# Minibinder mutations at the surface of HutD

The binder covers a patch of loops and neighbouring strands on the HutD protein from Betaproteobacteria, reaching it with two helices and a C-terminal tail.

The target sequence, possibly a single domain of the protein, is: MVGRSETLDLQSLPAVAWRNGAGVTRELAVHPREAAADFDWRLSVAEVERDAPFSAFPGIDRCIVLLRGAGMRLHSADGRLDERLDQAHRPFHFSGDDALSATLVDGPCRDFNVMIRRNRWRADVRALQGAVRTEPATAGLLLASLGRWSDGARGLGPLQAWLWRDGMPALDLECTGDAPCALLVQLEPAA

The starting 65-residue binder is: METEEERRKREILAGYQELDAILFRLTMEAQAIGSPEALRAAQEFQRISLRLDRAMRLLGFPPNN

In silico complex, binder last:
Amino acid sequence: MVGRSETLDLQSLPAVAWRNGAGVTRELAVHPREAAADFDWRLSVAEVERDAPFSAFPGIDRCIVLLRGAGMRLHSADGRLDERLDQAHRPFHFSGDDALSATLVDGPCRDFNVMIRRNRWRADVRALQGAVRTEPATAGLLLASLGRWSDGARGLGPLQAWLWRDGMPALDLECTGDAPCALLVQLEPAA
Amino acid sequence: METEEERRKREILAGYQELDAILFRLTMEAQAIGSPEALRAAQEFQRISLRLDRAMRLLGFPPNN
């Protein structure tokens, strides 16, 4: 059976400071493994600690999901993007081609990031809030944000993730806790 | 002990952080003015920021989010 997973604990991953000093990023996974700027996809969690610009990632489609904190406003100087990200667990998709400014709503926040090489891969990003059966995918990640999650054989606690690089199976998921939420990312090669 | 290259990269990073903060402030101030000319200036400041980002990537520094 394809579908062996890696278990990741966000708190055990190294925090890498942004070059401008305004935050840190913890990388959950990158494909190919150990890829630098030439990645096909990258999954990470960032702490945004002050107002600052985000880097552009030319050729990359992005999805950002607020996990903790009051959120931020993402905006471009030409006004083509101006989005207030103040609802937890709501995916927001945008192009990485342009530099953006981030201004915090009220204090630091934490966000989940999905980065995909345009035309090489595609991603589906969903928030899960209750028991659900998922479809299989080529690769994927399940990140528990709130509550505890189970596939019937093992559990996943807050800020822990399961990662599948070579065949994500269908999952029968259940959860406990007050207002549980997990993020499901499913990844497929394009064309 | 830091190598000479590491020391020089640290100095470049410090200079970059000063420029990044200044460009961010210029962009925000121009956007606040809001006239067509000021908005065009804000776009030019962001283009400069993109060029700085490319240079820093060549030196291997981590991106901003």
């Amino acid at each position: 059976m394809v579908g062996r997973s890696e278990t990741l604990d966000l708190q055990s991953l190294p925090a890498v400071a942004w070059r401008n000093g305004a935050g840190v990023t913890r990388e959950l996974a990158v494909h190919p493994r150990e890829a630098a700027a030439d990645f096909d996809w990258r999954l990470s969690v960032a702490e945004v600690e002050r107002d600052a610009p985000f880097s552009a990632f030319p050729g990359i489609d992005r999805c950002i999901v607020l996990l903790r904190g009051a959120g931020m406003r993402l905006h471009s100087a030409d006004g083509r993007l101006d989005e207030r990200l103040d609802q937890a667990h709501r995916p927001f998709h945008f192009s990485g081609d342009d530099a953006l400014s981030a201004t915090l709503v009220d204090g630091p926040c934490r966000d989940f990031n999905v980065m995909i090489r345009r035309n090489r891969w595609r991603a589906d990003v969903r928030a899960l809030q209750g028991a659900v059966r998922t479809e299989p995918a080529t690769a994927g990640l399940l990140l528990a944000s709130l509550g505890r999650w189970s596939d019937g054989a093992r559990g996943l606690g807050p800020l822990q993730a399961w990662l599948w690089r070579d065949g994500m199976p269908a999952l029968d998921l259940e959860c406990t806790g007050d207002a549980p939420c997990a993020l499901l990312v499913q990844l497929e090669p394009a064309a | 002990m830091e190598t000479e290259e590491e020391r020089r990269k640290r100095e470049i990073l410090a200079g970059y952080q000063e420029l990044d903060a200044i460009l961010f402030r210029l962009t925000m101030e121009a956007q606040a003015i809001g006239s067509p000319e000021a908005l065009r200036a804000a776009q030019e400041f962001q283009r400069i920021s993109l060029r700085l980002d490319r240079a820093m990537r060549l030196l291997g520094f981590p991106p901003n989010n």

The patch runs from the target loop carrying Trp18, Arg19 and Asn20, across Pro53 to Phe57, to Ala77 and Ala99. All structures and binding effects described here are computed estimates that experiments would have to confirm. Each mutant is compared with the parent sequence, the best design up to that point.

## Helix faces and contacts around target Arg19

The F24W+Q46D mutant is predicted to underperform the parent sequence in binding. In the parent, binder Phe24 rests against target Asp51, Ala52, Pro53 and Ser101, while Gln46 hydrogen-bonds to the backbone of target Ala77 and Ala99. The mutant has no reliable modelled placement. Tryptophan may be too bulky, or aspartate unable to replace those bonds, but the effects cannot be separated.

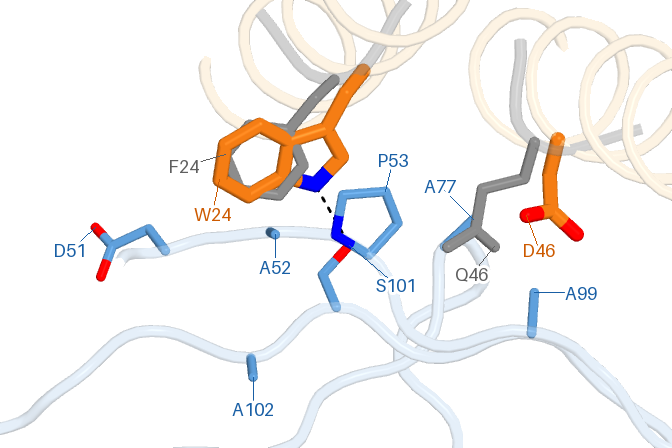
F24W+Q46D near target Pro53, Ala77, Ala99 and Ser101, with old side chains gray, new ones orange and target residues blue. Dashes in these pictures mark polar contacts in a single prediction; the text follows the consensus of the predictions, so the two can differ.

Q17D+P62N likely makes a looser binder, according to the prediction. Binder Gln17 and the backbone of Pro62 both hydrogen-bond to target Arg19, and Pro62 also touches target Val16. The mutant's position is uncertain. A shorter side chain at 17 or a floppier tail could be responsible.

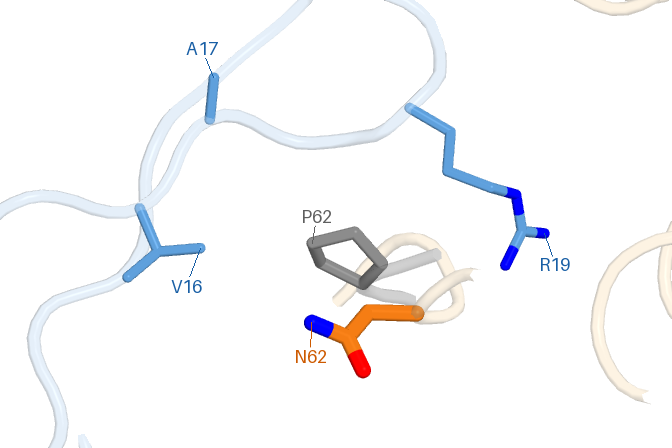
P62N beside target Val16, Ala17 and Arg19.

Carrying D20K+D53R, the binder is expected to attach less firmly. Binder Asp20 hydrogen-bonds to target Asn20, and Asp53 forms a salt bridge with target Arg19. No dependable complex emerges once both charges are reversed. Arginine at 53 would plausibly repel Arg19, though either mutation may contribute.

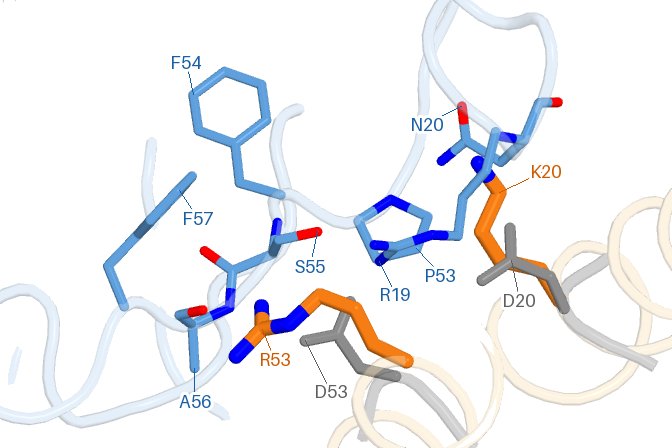
D20K+D53R laid onto the earlier design's pose, near target Arg19, Asn20, Pro53 and Ser55.

The L13I mutant's predicted binding falls short of the parent's. Binder Leu13, on the first helix, lies against target Arg19, and the mutant cannot be placed with confidence. Isoleucine is similar in size but branches nearer the backbone, suggesting that shape matters here.

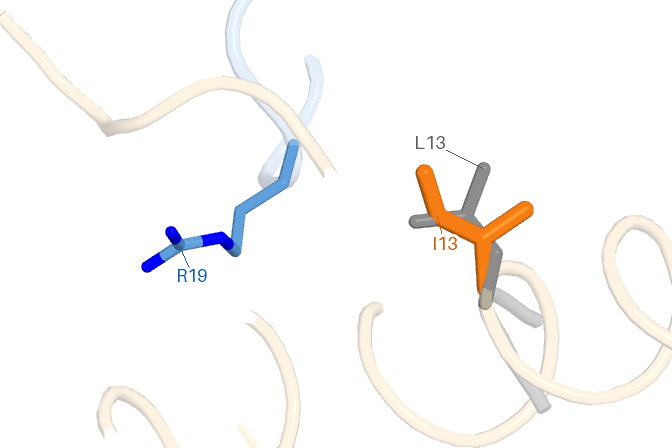
L13I beside target Arg19.

Y16W+M28S is predicted to loosen binding. In the parent's first helix, Tyr16 leans on target Arg19 and Asn20, and Met28 covers target His75. The mutant's arrangement is unresolved, so either crowding by the larger ring or loss of methionine's nonpolar reach could explain the result.

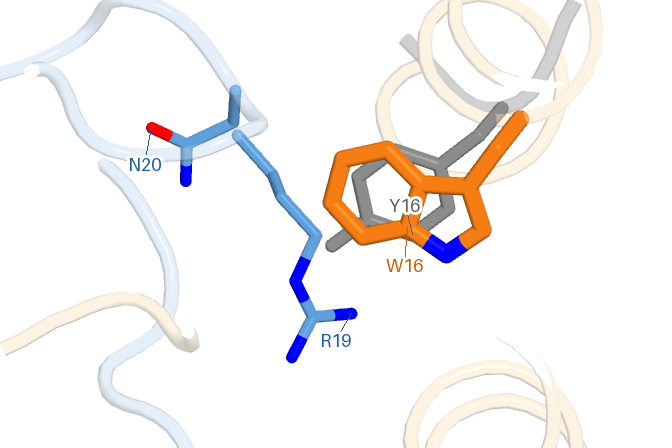
Y16W beside target Arg19 and Asn20.

With L13F, the modelled binder holds on less firmly. An aromatic ring can in principle stack on arginine, yet no trustworthy pose replaces the one in which binder Leu13 meets target Arg19. A flat, rigid ring may fit this spot poorly.

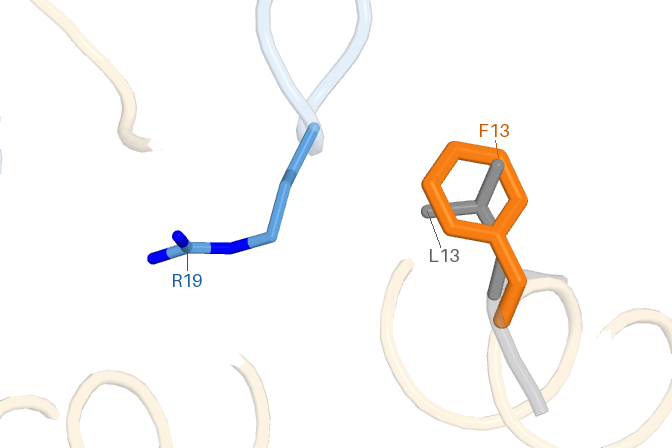
L13F beside target Arg19.

## The edges of the site and the binder's aspartates

The Q31I mutant's predicted binding parallels that of the parent sequence, which is retained. Isoleucine keeps binder Gln31's contact with target Ala77 but cannot make its hydrogen bond to the backbone of target Ser76. Binder Gln46 also loses its bond to target Ala99. These bonds apparently add little here, or nonpolar contact compensates.

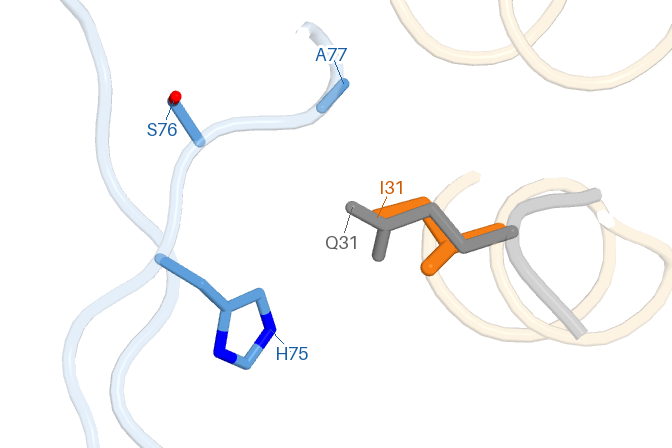
Q31I beside target His75, Ser76 and Ala77.

L13A yields a looser binder in the prediction, without a well-defined complex. Alanine favors helices but offers little surface to target Arg19. Since isoleucine and phenylalanine also fare worse, binder position 13 seems to need leucine's particular shape and reach.

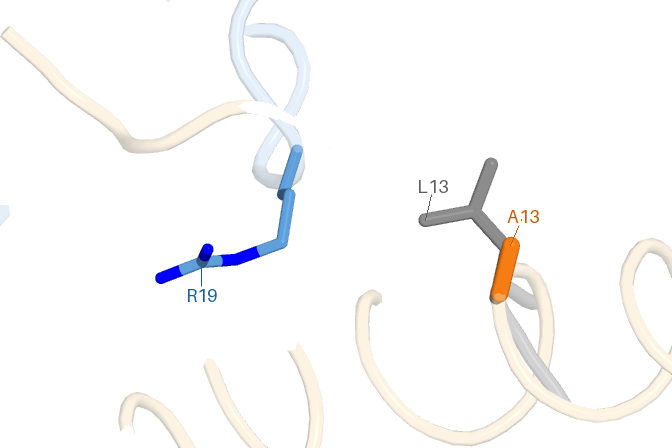
L13A beside target Arg19.

Bearing L13Y+A42L, the binder is expected to grip less firmly. Tyrosine replaces the leucine against target Arg19, while binder Ala42, which only grazes target Ala77, grows larger. The mutant's placement is unreliable. The result fits the other substitutions at 13, although A42L may share the blame.

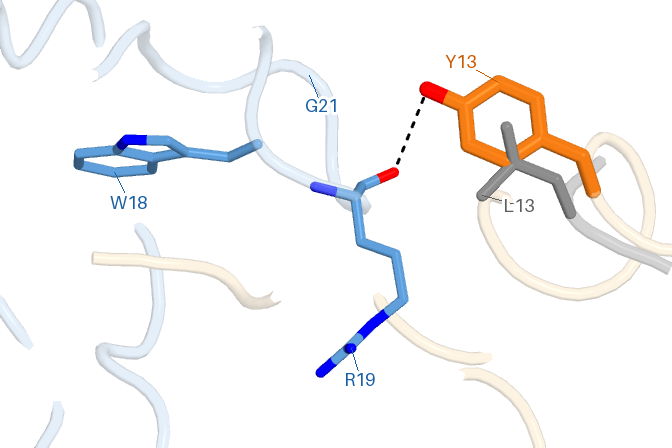
L13Y near target Trp18, Arg19 and Gly21.

The D20L+A42L mutant underperforms the parent in computed binding. Leucine at binder position 20 cannot reproduce aspartate's hydrogen bond to target Asn20, and leucine at 42 might crowd target Ala77. With no settled pose and neither mutation tested alone, both explanations remain open.

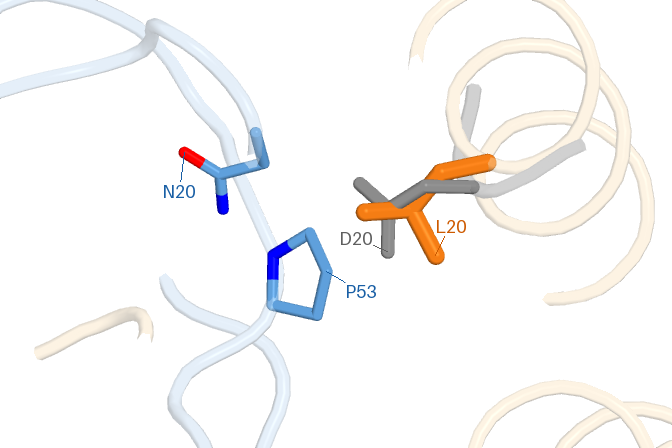
D20L beside target Asn20 and Pro53.

D53S is predicted to make the binder looser and leaves its position in doubt. Binder Asp53, on the second helix, pairs with target Arg19 and hydrogen-bonds to target Ser55. Serine is shorter and uncharged, so this single mutation suggests that the carboxylate is an important anchor.

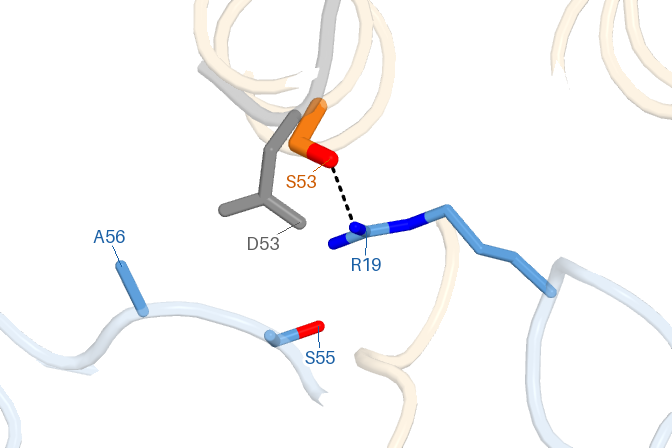
D53S near target Arg19, Ser55 and Ala56.

## The side facing target Ala77 and Ala99, and the tail

Carrying Q46H, the binder is predicted to attach more firmly, and this mutant becomes the parent sequence. Histidine gives up glutamine's hydrogen bond to the backbone of target Ala77, keeps the one to Ala99, and lies against both alanines. Binder Gln31 gains a bond to the Ala77 backbone, while Leu50 loosens its contact with Ala99. A backbone bond to target Ser55 also passes from binder Asn64 to Asn65. The ring may help by covering small nonpolar residues while still donating a hydrogen bond.

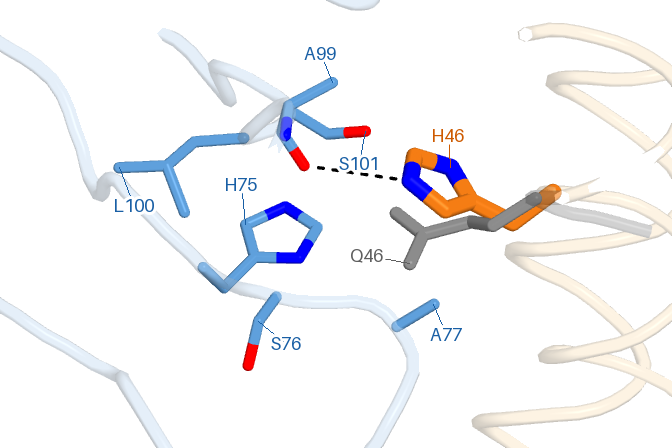
Q46H among target Ser76, Ala77, Ala99 and Ser101.

The T27I mutant's modelled binding trails that of the new parent. Binder Thr27, on the first helix, has no persistent target contact, and isoleucine only brushes target Ala77. The contacts do not explain the decline.

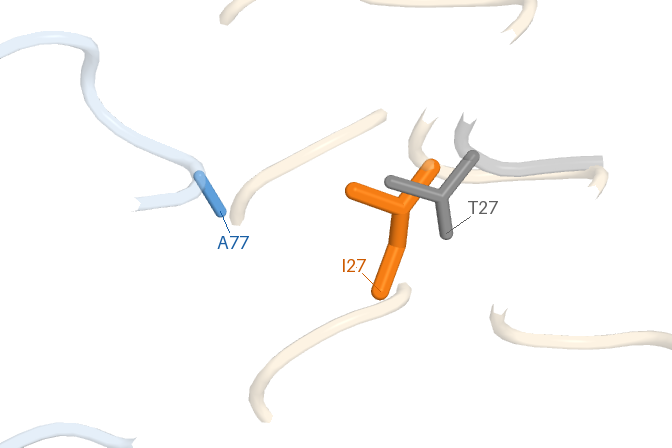
T27I near target Ala77.

P62E makes a far looser binder in the prediction, with no credible pose. In the parent, binder Pro62 sits against target Val16 and hydrogen-bonds through its backbone to target Arg19. Proline's ring probably holds the tail in a suitable shape, which would also fit the earlier result with asparagine. A negative charge near Arg19 is apparently no substitute.

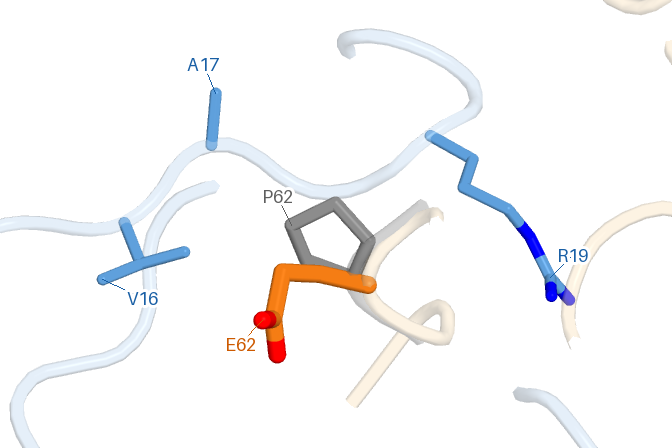
P62E beside target Val16, Ala17 and Arg19.

With L50Q, the binder is expected to attach more firmly, and the mutation is carried forward alongside Q46H. Binder Leu50 only skims target Ala56 and Ala99, and glutamine makes similarly light contact with these and with target Asp98. A polar side chain may suit this loosely covered spot, but no distinct new interaction accounts for the gain.

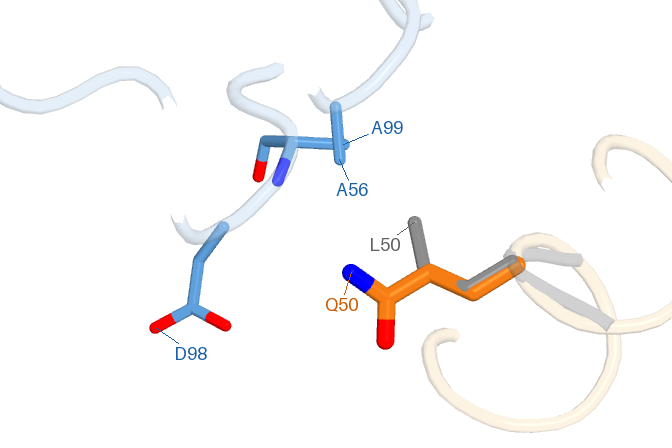
L50Q near target Ala56, Asp98 and Ala99.

## Charges around the target's Arg19 loop

The Q17R+L58D mutant is predicted to outperform the parent sequence and replaces it. Binder Arg17 keeps glutamine's hydrogen bond to the backbone of target Arg19, adds one to the backbone of Trp18, and extends its contact from Asn20 to Arg19 and Gly21. Binder Asp53 loses a bond from its backbone to Arg19, and position 58 makes no lasting target contact before or after. Arginine's long reach and hydrogen-bond donors offer a plausible explanation, but its effect is not isolated from L58D.

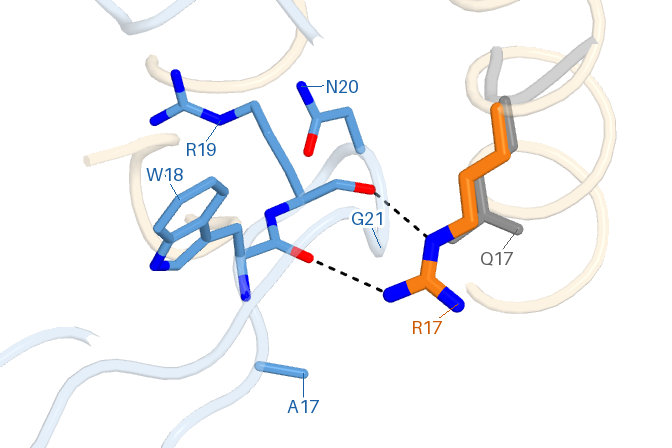
Q17R along target Trp18, Arg19, Asn20 and Gly21.

L52V+R57D is computed to loosen binding. Binder position 52 has no steady target contact as either residue. Arg57 now scarcely meets target Arg19, whereas Asp57 forms a salt bridge with it. Binder Gln31 gains a hydrogen bond to target His75, and Asp53 regains its backbone bond to Arg19. However, Asp53 loses its close fit against Arg19 and its bond to target Ser55, and binder Gln50 slips from target Ala99. These losses may outweigh the gains.

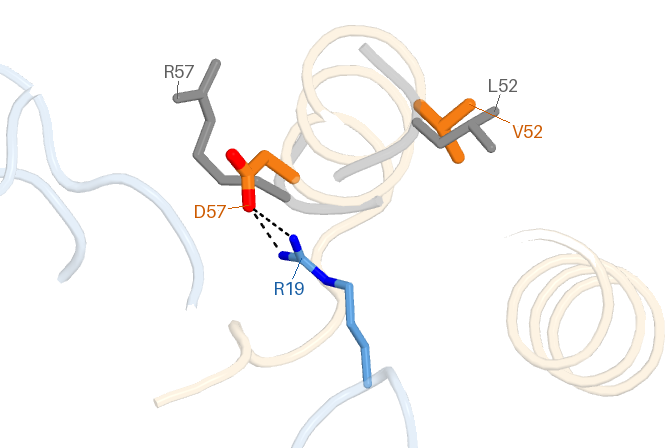
L52V+R57D near target Arg19.

Carrying T27I+R57D, the binder is expected to attach less firmly. Binder Ile27 makes no stable target contact, and Asp57 again pairs with target Arg19. Binder Asp53 and Asn65 gain backbone bonds, but Asp53 again loses its close fit against Arg19, and Asp20 loses contact with target Asn20. Asp57 may compete with Asp53 for the same arginine, although T27I is unfavorable alone and R57D is never tested singly.

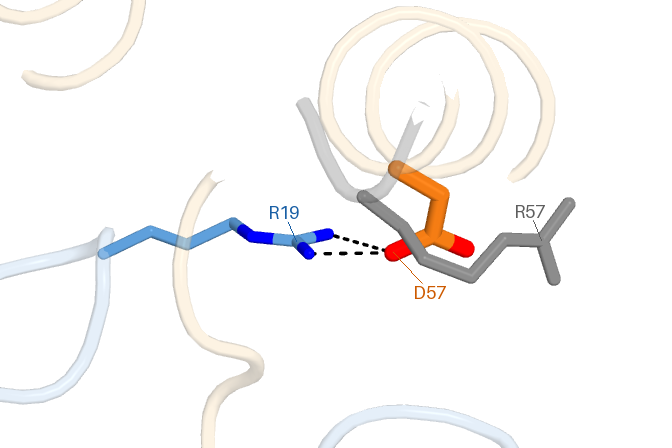
R57D beside target Arg19.

## What the target wants from a binder

The best design carries Q17R+Q46H+L50Q+L58D. It is predicted to bind far better than the starting design, with a confidently modelled interface.

Its sequence is: METEEERRKREILAGYRELDAILFRLTMEAQAIGSPEALRAAQEFHRISQRLDRAMRDLGFPPNN

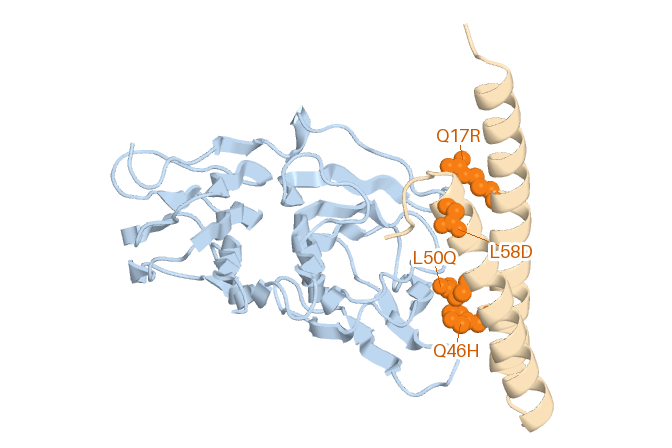
The whole final complex, with the target pale blue, the binder pale orange and side chains that differ from the start as orange spheres.

The predictions favor a binder that surrounds target Arg19. Binder Leu13 supplies a closely fitting aliphatic side chain, Asp53 the complementary charge, and Pro62 a constrained backbone, with the clearest support coming from single mutations at these positions. Tyr16 and Met56 also flank that arginine. The best design adds a long hydrogen-bond donor at 17, introduced together with Asp58, and keeps polar Asp20 against target Asn20. The unmutated tail residues Asn64 and Asn65 lie against target Trp18 and Phe54, with Asn64 bonding to target Asn20 and Ser55, and Asn65 to target Arg62, Asp111 and Asn113.

Across the rest of the patch, the modelled interface uses aromatic Phe24 over target Pro53 and flexible, nonpolar Met28 against target His75. Near target Ala77 and Ala99, the predictions prefer a histidine ring at binder position 46 and polar glutamine at 50, while position 31 accepts either glutamine or isoleucine.

They disfavor reshaping binder Leu13, removing the charge at 53, replacing Pro62 and placing isoleucine at 27. Paired mutations also caution, less conclusively, against larger residues at 16, 24 and 42 and against a second acid facing target Arg19 from position 57, where a new salt bridge comes with the loss of existing contacts.